The target was the bacterial biotin carboxyl carrier protein of acetyl-CoA carboxylase.

Target sequence: MWATPVAEGKTINSPIVGVFYAAPSPDSNPYVSVGQKISKGDTICIVEAMKCMNEIQSELDGEVTEVLVKDGDLVEYGQPLFRVK

Starting antibody Fv, with heavy and light chains each numbered sequentially: VH: QVQLVQSGAEVKETGESLNISCKVSGNSDPKSFVSWVRQMPGNGLEWMGRIFLDYGVTNYRPSFQGHVTISADKSTSTAYLQWRSLKASDTAMYYCARGGLRESDEIERIGLGYIWGQGTMVTVSS VL: EIVMTQSPLTLPVTPGAPASISCRSSQSLDLSTVYSLLDWYLQKPGQSPQLLIYLGSNRHSGVPDRFSGSGSGTDFTLKISRVEAEDVGVYYCMQFISGYDFGQGTRLEIK

Here is the predicted structure of the unmutated complex.
Amino acid sequence: MWATPVAEGKTINSPIVGVFYAAPSPDSNPYVSVGQKISKGDTICIVEAMKCMNEIQSELDGEVTEVLVKDGDLVEYGQPLFRVK
Amino acid sequence: QVQLVQSGAEVKETGESLNISCKVSGNSDPKSFVSWVRQMPGNGLEWMGRIFLDYGVTNYRPSFQGHVTISADKSTSTAYLQWRSLKASDTAMYYCARGGLRESDEIERIGLGYIWGQGTMVTVSS
Amino acid sequence: EIVMTQSPLTLPVTPGAPASISCRSSQSLDLSTVYSLLDWYLQKPGQSPQLLIYLGSNRHSGVPDRFSGSGSGTDFTLKISRVEAEDVGVYYCMQFISGYDFGQGTRLEIK
Repeated sequence: MWATPVAEGKTINSPIVGVFYAAPSPDSNPYVSVGQKISKGDTICIVEAMKCMNEIQSELDGEVTEVLVKDGDLVEYGQPLFRVK
Repeated sequence: QVQLVQSGAEVKETGESLNISCKVSGNSDPKSFVSWVRQMPGNGLEWMGRIFLDYGVTNYRPSFQGHVTISADKSTSTAYLQWRSLKASDTAMYYCARGGLRESDEIERIGLGYIWGQGTMVTVSS
Repeated sequence: EIVMTQSPLTLPVTPGAPASISCRSSQSLDLSTVYSLLDWYLQKPGQSPQLLIYLGSNRHSGVPDRFSGSGSGTDFTLKISRVEAEDVGVYYCMQFISGYDFGQGTRLEIK
């Protein structure tokens, strides 16, 4: 039985490697902003891989407290994208 | 300049616990991954797992899940690799490496990156 | 888990001669036409691994231009145009498209 360190809040982590985008298009508002309440299943960002724009859905209910990455960042599998309380 | 400084060599017996450390020197960005990599004597490199220092999110190679614990103390920017009960097969050199992208202009930090600790030799005798 | 297979496992080279190391993966490492998630490391005797090539073909800062990486998909090559004495060590490829897996290593020796 193994324990992980307790984080300040929960995180939503990338399920795939790719390029992060917070909005559906360059001129659109982000899917979510700091302070916004989200529900499990809400689309929260895109991770582009192999020229496919993969919509990422929240695994959590809660309030977004931080966006941990920026548009254009290459993110890894399992990399935290959002902090949620 | 950022450096990873690991705790010193350890000589232990089977069944003992052990905690080795990897301190991120230079008070670097806590939003980094620290990975642990094992190198058994005469063998290659094997990734064990990683921790995101800021939030303590961990990922383990499945073969190490349940056998080691990776943790961190973000106030000291230190990552830890811990065994509850050492086996002789745990004899190896252990490296830490810092990776993870917070900013897109540092893409060579993705993966295991270019900043590695000096290694901690662990010898486990029966 | 992605199986990473290097060849040769031992590579004796005359100083000044070129060297070539192959790395093959059990699955494609391509993220895009631009990025393959494959890094090359050198571990010199008694030292920690050092990054040589990132993302298939990009030299890490300070790495001499005699080192080059190429390839895509499942087949990757590290080349050294003119081997020097300080190049002795073990060369590893590593994938990070899904977890992190290293090749077995290629030990480069001066003969």

None of these antibodies was made or tested, and every structure and binding effect described here is a computed prediction.

## Candidate 1

We began with heavy leucine 101 to valine, light aspartate 30 to isoleucine and light leucine 37 to tyrosine. The old residues had, respectively, rested on target Leu74, brushed Met50 and packed against Val17. The combination was predicted to be damaging. No reliable pose emerged, so no single edit could be blamed, and the starting design remained our template.

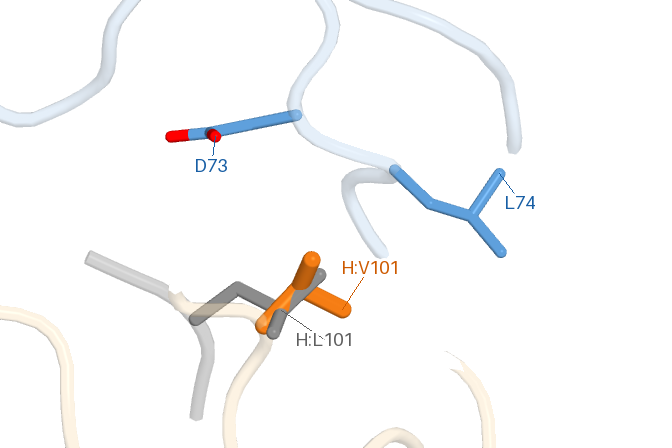
Heavy leucine 101 to valine near target Asp73 and Leu74, with the old side chain gray, the new one orange and target residues blue. In every panel, a dashed line is a polar contact in that particular model; some don't hold up in repeat predictions, and the text doesn't count them.

## Candidate 2

Next came heavy valine 57 to histidine, leucine 101 to methionine and serine 104 to asparagine. Val57 had lain against target Thr11 and Pro80, Leu101 against Leu74, and Ser104 had grazed Gly72 and Asp73. The edits were predicted to be tolerated, without gain, and the template stayed. His57 only brushed Thr11, Met101 moved onto Gln79, and Asn104 had no lasting contact, suggesting that the original contacts were replaceable.

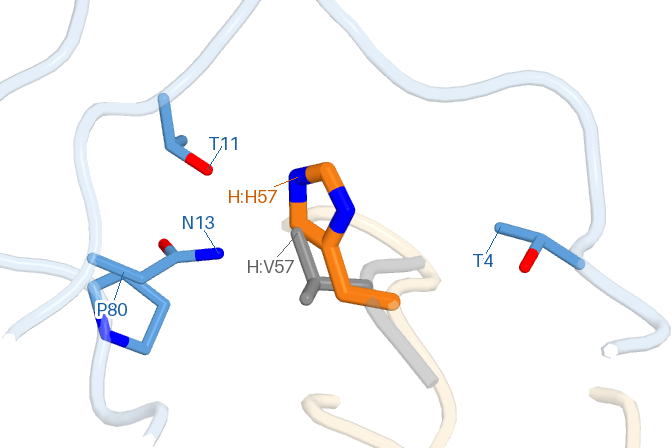
Heavy valine 57 to histidine, with target Thr4, Thr11, Asn13 and Pro80.

## Candidate 3

This one combined heavy threonine 58 to glycine, heavy glycine 111 to histidine and light leucine 37 to methionine. Thr58 had skimmed target Thr4, the Gly111 backbone had hydrogen-bonded to Glu76, and Leu37 had met Val17. It scored below the template. The pose was uncertain, though a ring so close to Glu76 may have been hard to accommodate.

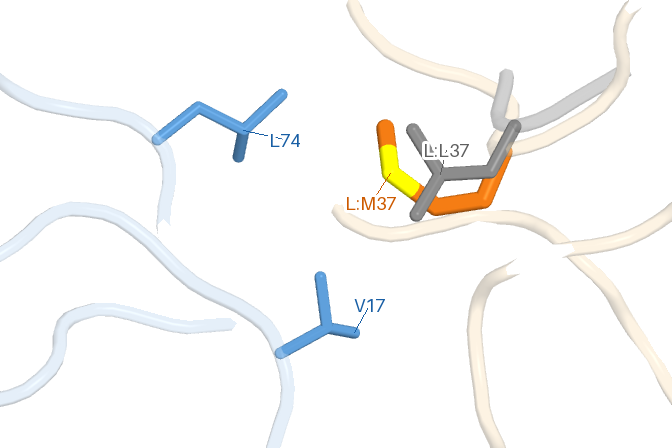
Light leucine 37 to methionine, with target Val17 and Leu74.

## Candidate 4

Here the edits were heavy glycine 56 to glutamine and leucine 101 to histidine. Gly56 had lightly touched target Thr4, Pro5 and Ala7, while Leu101 had sat on Leu74. The calculation saw little difference, so we kept the template. In a shifted pose, Gln56 found no steady partner and His101 lay against target Asp73. Heavy Glu103 gained a salt bridge to target Lys70 as heavy Lys31 lost its own to Glu66, perhaps an even trade.

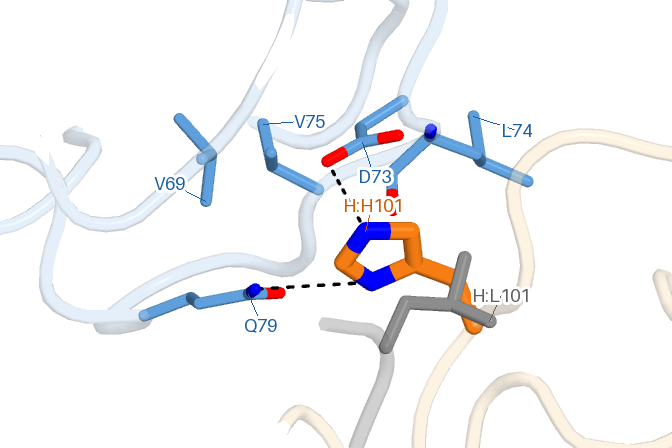
Heavy leucine 101 to histidine, with target Val69, Asp73, Leu74, Val75 and Gln79.

## Candidate 5

Heavy lysine 31 to asparagine was paired with light aspartate 30 to leucine. The lysine had formed a salt bridge with target Glu66, and the aspartate had grazed Met50. The pair came out level in the prediction and was not kept. The antibody shifted, with Asn31 brushing target Leu68 and Gln79 and Leu30 still just reaching Met50. The Glu66 bridge appeared dispensable.

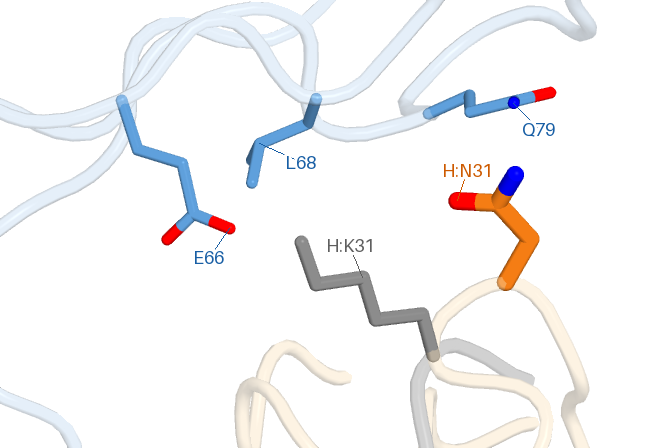
Heavy lysine 31 to asparagine, with target Glu66, Leu68 and Gln79.

## Candidate 6

We then tried heavy phenylalanine 52 to leucine, valine 57 to isoleucine and arginine 102 to methionine. Phe52 and Val57 had shared target Pro80, Val57 also touching Thr11, and Arg102 had brushed Asp73. The calculation disfavored this set and gave no dependable pose. Aromatic rings stack well on proline, so losing Phe52 was one possible cause.

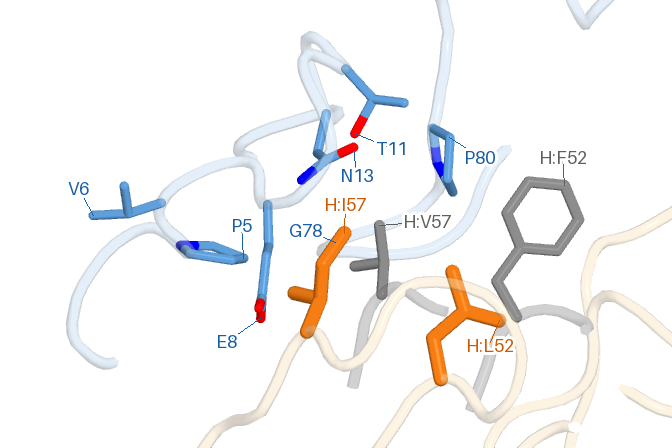
Heavy valine 57 to isoleucine and phenylalanine 52 to leucine, with target residues including Thr11, Gly78 and Pro80.

## Candidate 7

The edits were heavy tyrosine 55 to aspartate, light leucine 31 to isoleucine and light serine 98 to glutamate. Tyr55 had covered target Thr11, Leu68 and Arg83, hydrogen-bonding to the arginine. Leu31 had packed against Val17, Gly18, Ala49 and Leu74, with a backbone-to-backbone hydrogen bond to Met50. Ser98 had no regular partner.

This candidate came out ahead in the prediction and became the template. In the new pose, Asp55 formed a salt bridge with target Arg83, Ile31 retained Val17, Leu74 and the Met50 bond, and Glu98 remained free. Light Leu55 also reached target Leu74. The charge pair and the repacking could each have helped.

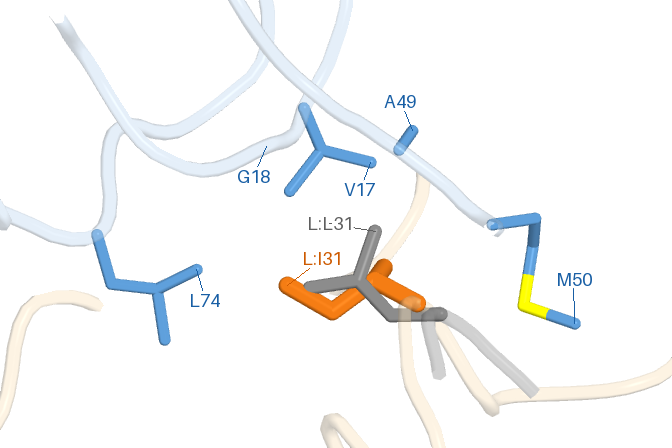
Light leucine 31 to isoleucine, with target Val17, Gly18, Ala49, Met50 and Leu74.

## Candidate 8

On that template came heavy phenylalanine 33 to tryptophan, light serine 32 to asparagine and light isoleucine 97 to leucine. Phe33 had leaned on target Gln79 and Pro80, Ser32 had skimmed Met50, and Ile97 had touched Val17. The result was computed to be unfavorable. Trp33 kept only Pro80, Asn32 grazed Val19 and Met50, and Leu97 stayed on Val17. The larger ring may have driven the accompanying shift in pose.

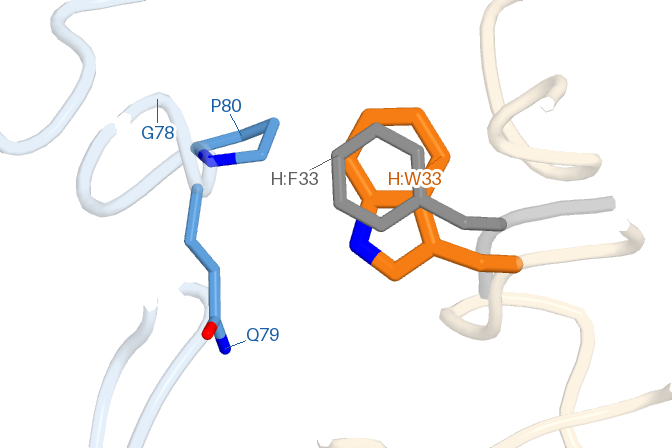
Heavy phenylalanine 33 to tryptophan, with target Gly78, Gln79 and Pro80.

## Candidate 9

This candidate carried heavy phenylalanine 52 to arginine, heavy arginine 102 to valine and light tyrosine 100 to glutamine. Phe52 had rested on target Pro80, Arg102 had hydrogen-bonded to the Leu74 backbone, and Tyr100 had both packed against Glu76 and hydrogen-bonded to it. It scored far below the template. No trustworthy pose remained, plausibly because several anchors had been altered together.

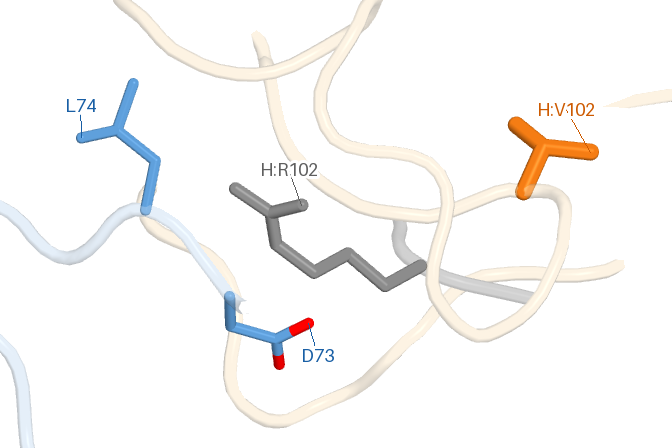
Heavy arginine 102 to valine, overlaid on the template's pose, with target Asp73 and Leu74.

## Candidate 10

Heavy arginine 102 to methionine and glycine 111 to tyrosine joined light isoleucine 31 to leucine. Arg102 had bonded to the target's Leu74 backbone, Gly111 to Glu76, and Ile31 to the Met50 backbone while packing on Val17 and Leu74. The prediction put this candidate far behind, with no clear pose. Light Leu31 had fitted the starting design, so suspicion fell more on the lost arginine or the bulky tyrosine.

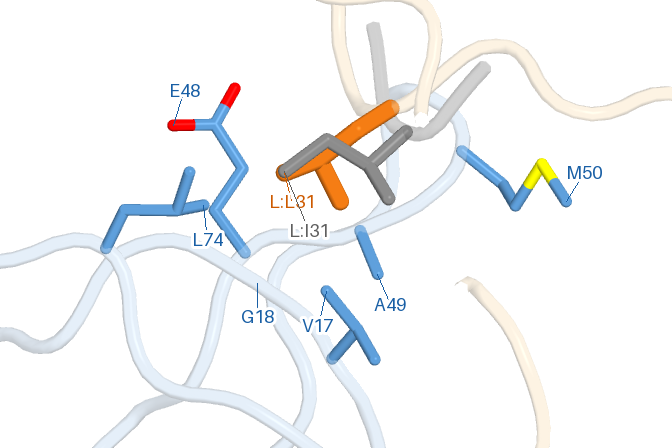
Light isoleucine 31 to leucine, with target residues including Val17, Met50 and Leu74.

## Candidate 11

Next were heavy arginine 50 to histidine, arginine 102 to lysine and glycine 111 to histidine. Arg50 had made a salt bridge with target Glu76 and a hydrogen bond to the Tyr77 backbone. Arg102 had bonded to the Leu74 backbone, and Gly111 to Glu76.

These edits were predicted to be damaging. His50 merely packed on Tyr77, Lys102 on Leu74, and His111 had no stable contact. The pose moved, bringing heavy Phe33 and Phe52 against target Glu76. That carboxylate had exchanged polar partners for nonpolar rings, probably a poor bargain.

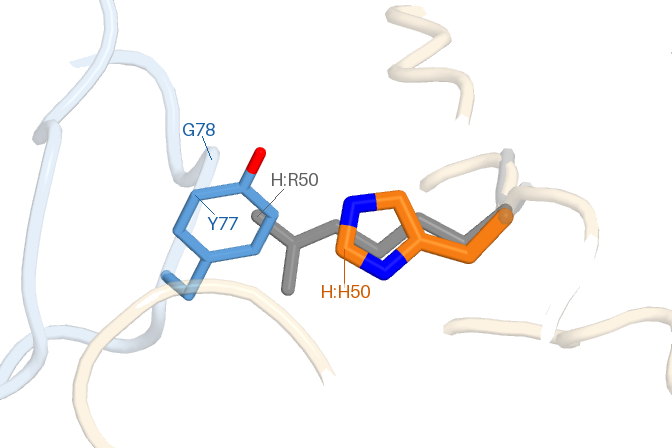
Heavy arginine 50 to histidine, with the old binder overlaid on the new pose, beside target Tyr77 and Gly78.

## Candidate 12

We turned to light threonine 33 to aspartate and glycine 99 to leucine, neither old residue having had a steady target contact. The calculation favored the pair, and it became the template. With the pose adjusted, Asp33 formed a salt bridge to target Lys51 and Leu99 packed against Tyr77. Idle positions had gained a complementary charge and a hydrophobic contact, and either or both could explain the gain.

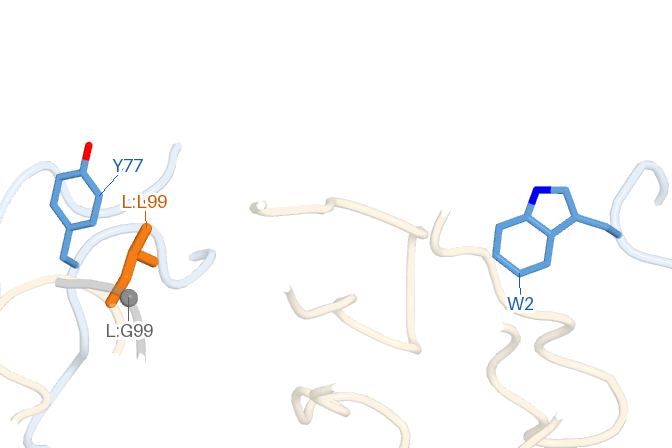
Light glycine 99 to leucine, with target Trp2 and Tyr77.

## Candidate 13

Heavy glutamate 103 to leucine and leucine 112 to lysine accompanied light tyrosine 100 to histidine. Only the tyrosine had consistently engaged the target, packing and hydrogen-bonding at Glu76. This set came out behind in the prediction. Leu103 grazed target Asp73 and Leu74, Lys112 stayed free, and His100 kept the hydrogen bond but lost the packing. As the pose shifted, heavy Ile110 and Gly111 also let go of Glu76, which likely left it less well enclosed.

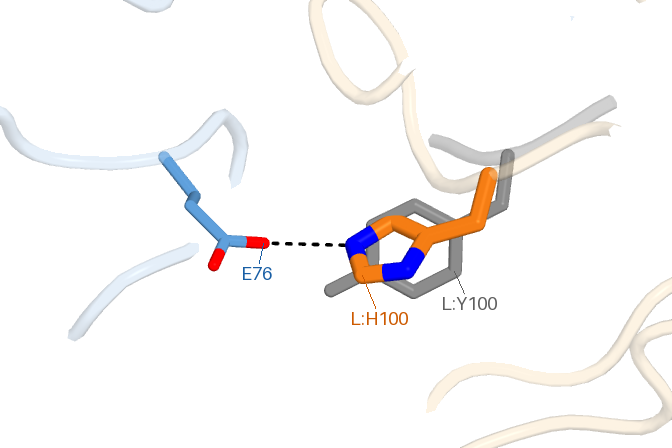
Light tyrosine 100 to histidine, with target Glu76.

## Candidate 14

Here we had heavy serine 104 to asparagine, at a position without steady contact, and light isoleucine 97 to leucine, where the isoleucine had packed on target Val17. The calculation disfavored them. Asn104 remained unengaged, and Leu97 only skimmed Val17 and Tyr77. In the altered pose, heavy Ile107 met target Leu74 while light Ile31 left it. Looser light-chain packing may have been the cost.

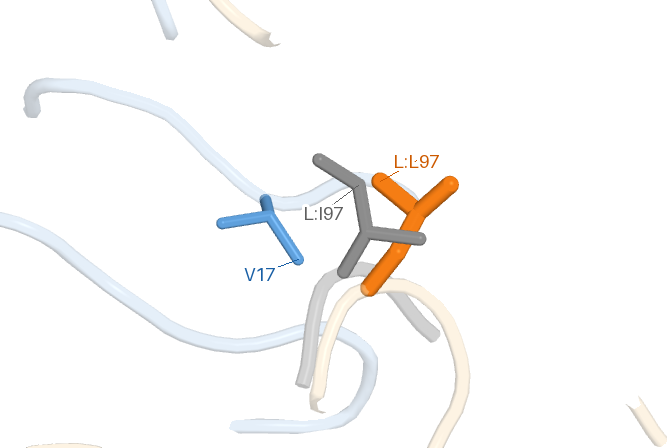
Light isoleucine 97 to leucine, with target Val17.

## Candidate 15

The edits were light aspartate 30 to asparagine, isoleucine 31 to tyrosine and leucine 37 to serine. Asp30 had brushed target Met50, Ile31 had held Val17, Leu74 and the Met50 backbone, and Leu37 had rested on Val17. They were predicted to be tolerated, and the template stood. Asn30 packed on Met50, and Tyr31 added Gly18 to the old contacts, but Ser37 hardly reached Val17. The shifted pose also lost contacts at target Glu76, so gains and losses may have cancelled.

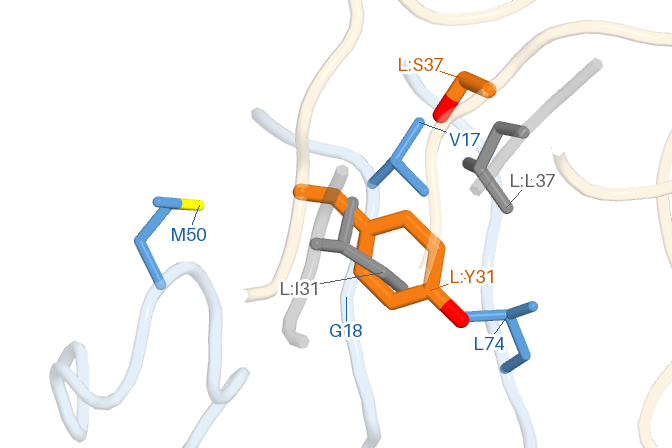
Light isoleucine 31 to tyrosine and leucine 37 to serine, with target Val17, Gly18, Met50 and Leu74.

## Candidate 16

Then came heavy lysine 31 to threonine, heavy glycine 56 to serine and light aspartate 30 to asparagine. Lys31 had bridged to target Glu66 and touched Leu68, Gly56 had been free, and Asp30 had grazed Met50. The candidate scored below the template. Thr31 kept only Leu68, while Ser56 and Asn30 added nothing. Because the Glu66 bridge had been expendable before, the likelier culprit was packing lost elsewhere, between heavy Ile110 and target Glu76 and between light Glu98 and target Tyr77.

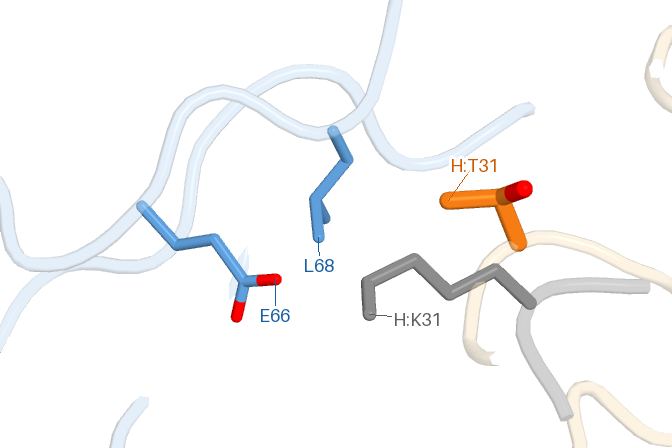
Heavy lysine 31 to threonine, with target Glu66 and Leu68.

## Candidate 17

This candidate combined heavy aspartate 55 to valine, heavy glycine 111 to glutamine and light isoleucine 97 to leucine. Asp55 had formed a salt bridge with target Arg83, the Gly111 backbone had bonded to Glu76, and Ile97 had met Val17.

The set was predicted to be advantageous and became the template. Val55 packed against target Leu68, Pro80 and Arg83, Gln111 against Glu76, and Leu97 against Val17. The pose shifted, and heavy Pro30, Phe52 and Val57 gained packing on target Leu68, Gln79 and Thr11, respectively, while heavy Lys31 lost its Glu66 bridge. Broader nonpolar contact probably outweighed the lost charge pairs, although no edit was isolated. Leu97 had also appeared in disfavored candidates, so its contribution was unclear.

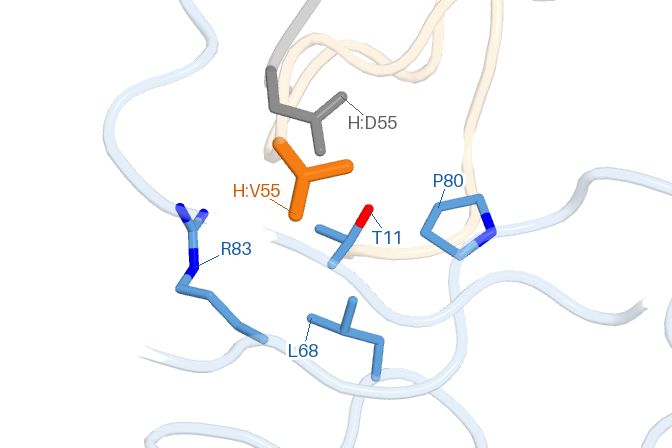
Heavy aspartate 55 to valine, with target Thr11, Leu68, Pro80 and Arg83.

## What the target wanted

Candidate 17 was the best overall, scoring far above the start with a confidently predicted interface. It carried forward heavy Val55 and Gln111 and light Ile31, Asp33, Leu97, Glu98 and Leu99.

Final sequence: VH: QVQLVQSGAEVKETGESLNISCKVSGNSDPKSFVSWVRQMPGNGLEWMGRIFLDVGVTNYRPSFQGHVTISADKSTSTAYLQWRSLKASDTAMYYCARGGLRESDEIERIQLGYIWGQGTMVTVSS VL: EIVMTQSPLTLPVTPGAPASISCRSSQSLDISDVYSLLDWYLQKPGQSPQLLIYLGSNRHSGVPDRFSGSGSGTDFTLKISRVEAEDVGVYYCMQFLELYDFGQGTRLEIK

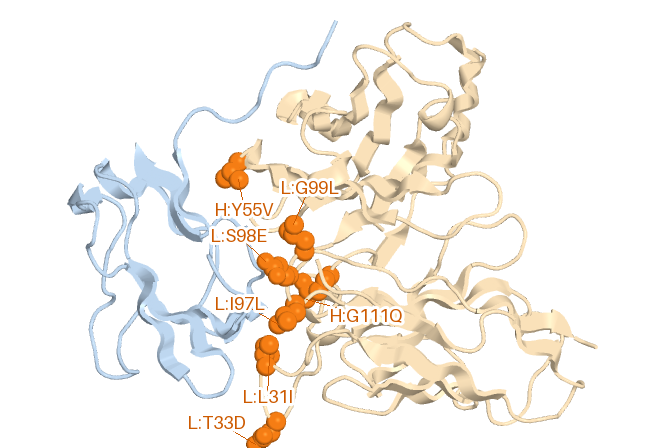
The final complex, with the target pale blue, the binder pale orange and side chains that differ from the start as orange spheres.

The predictions favored enclosing target Glu76 with heavy Arg50 for charge, light Tyr100 for hydrogen bonding and packing, and glycine or glutamine at heavy 111. Around target Leu68 and Pro80, they favored an aromatic heavy Phe52 flanked by compact valines at 55 and 57. Target Val17 and Tyr77 suited aliphatic side chains at light 31, 37, 97 and 99, with light 31 keeping its backbone bond to Met50. Complementary charges completed the favored interface: light Asp33 with target Lys51, heavy Asp54 with Arg83, and heavy Arg102 with Asp73. The bridge to target Glu66 seemed optional.

The calculations argued against rings at heavy 111, tryptophan at heavy 33, and replacing heavy Arg50, Phe52, Arg102 or light Tyr100. Each of those edits came bundled with others, so these remained cautions drawn from combinations.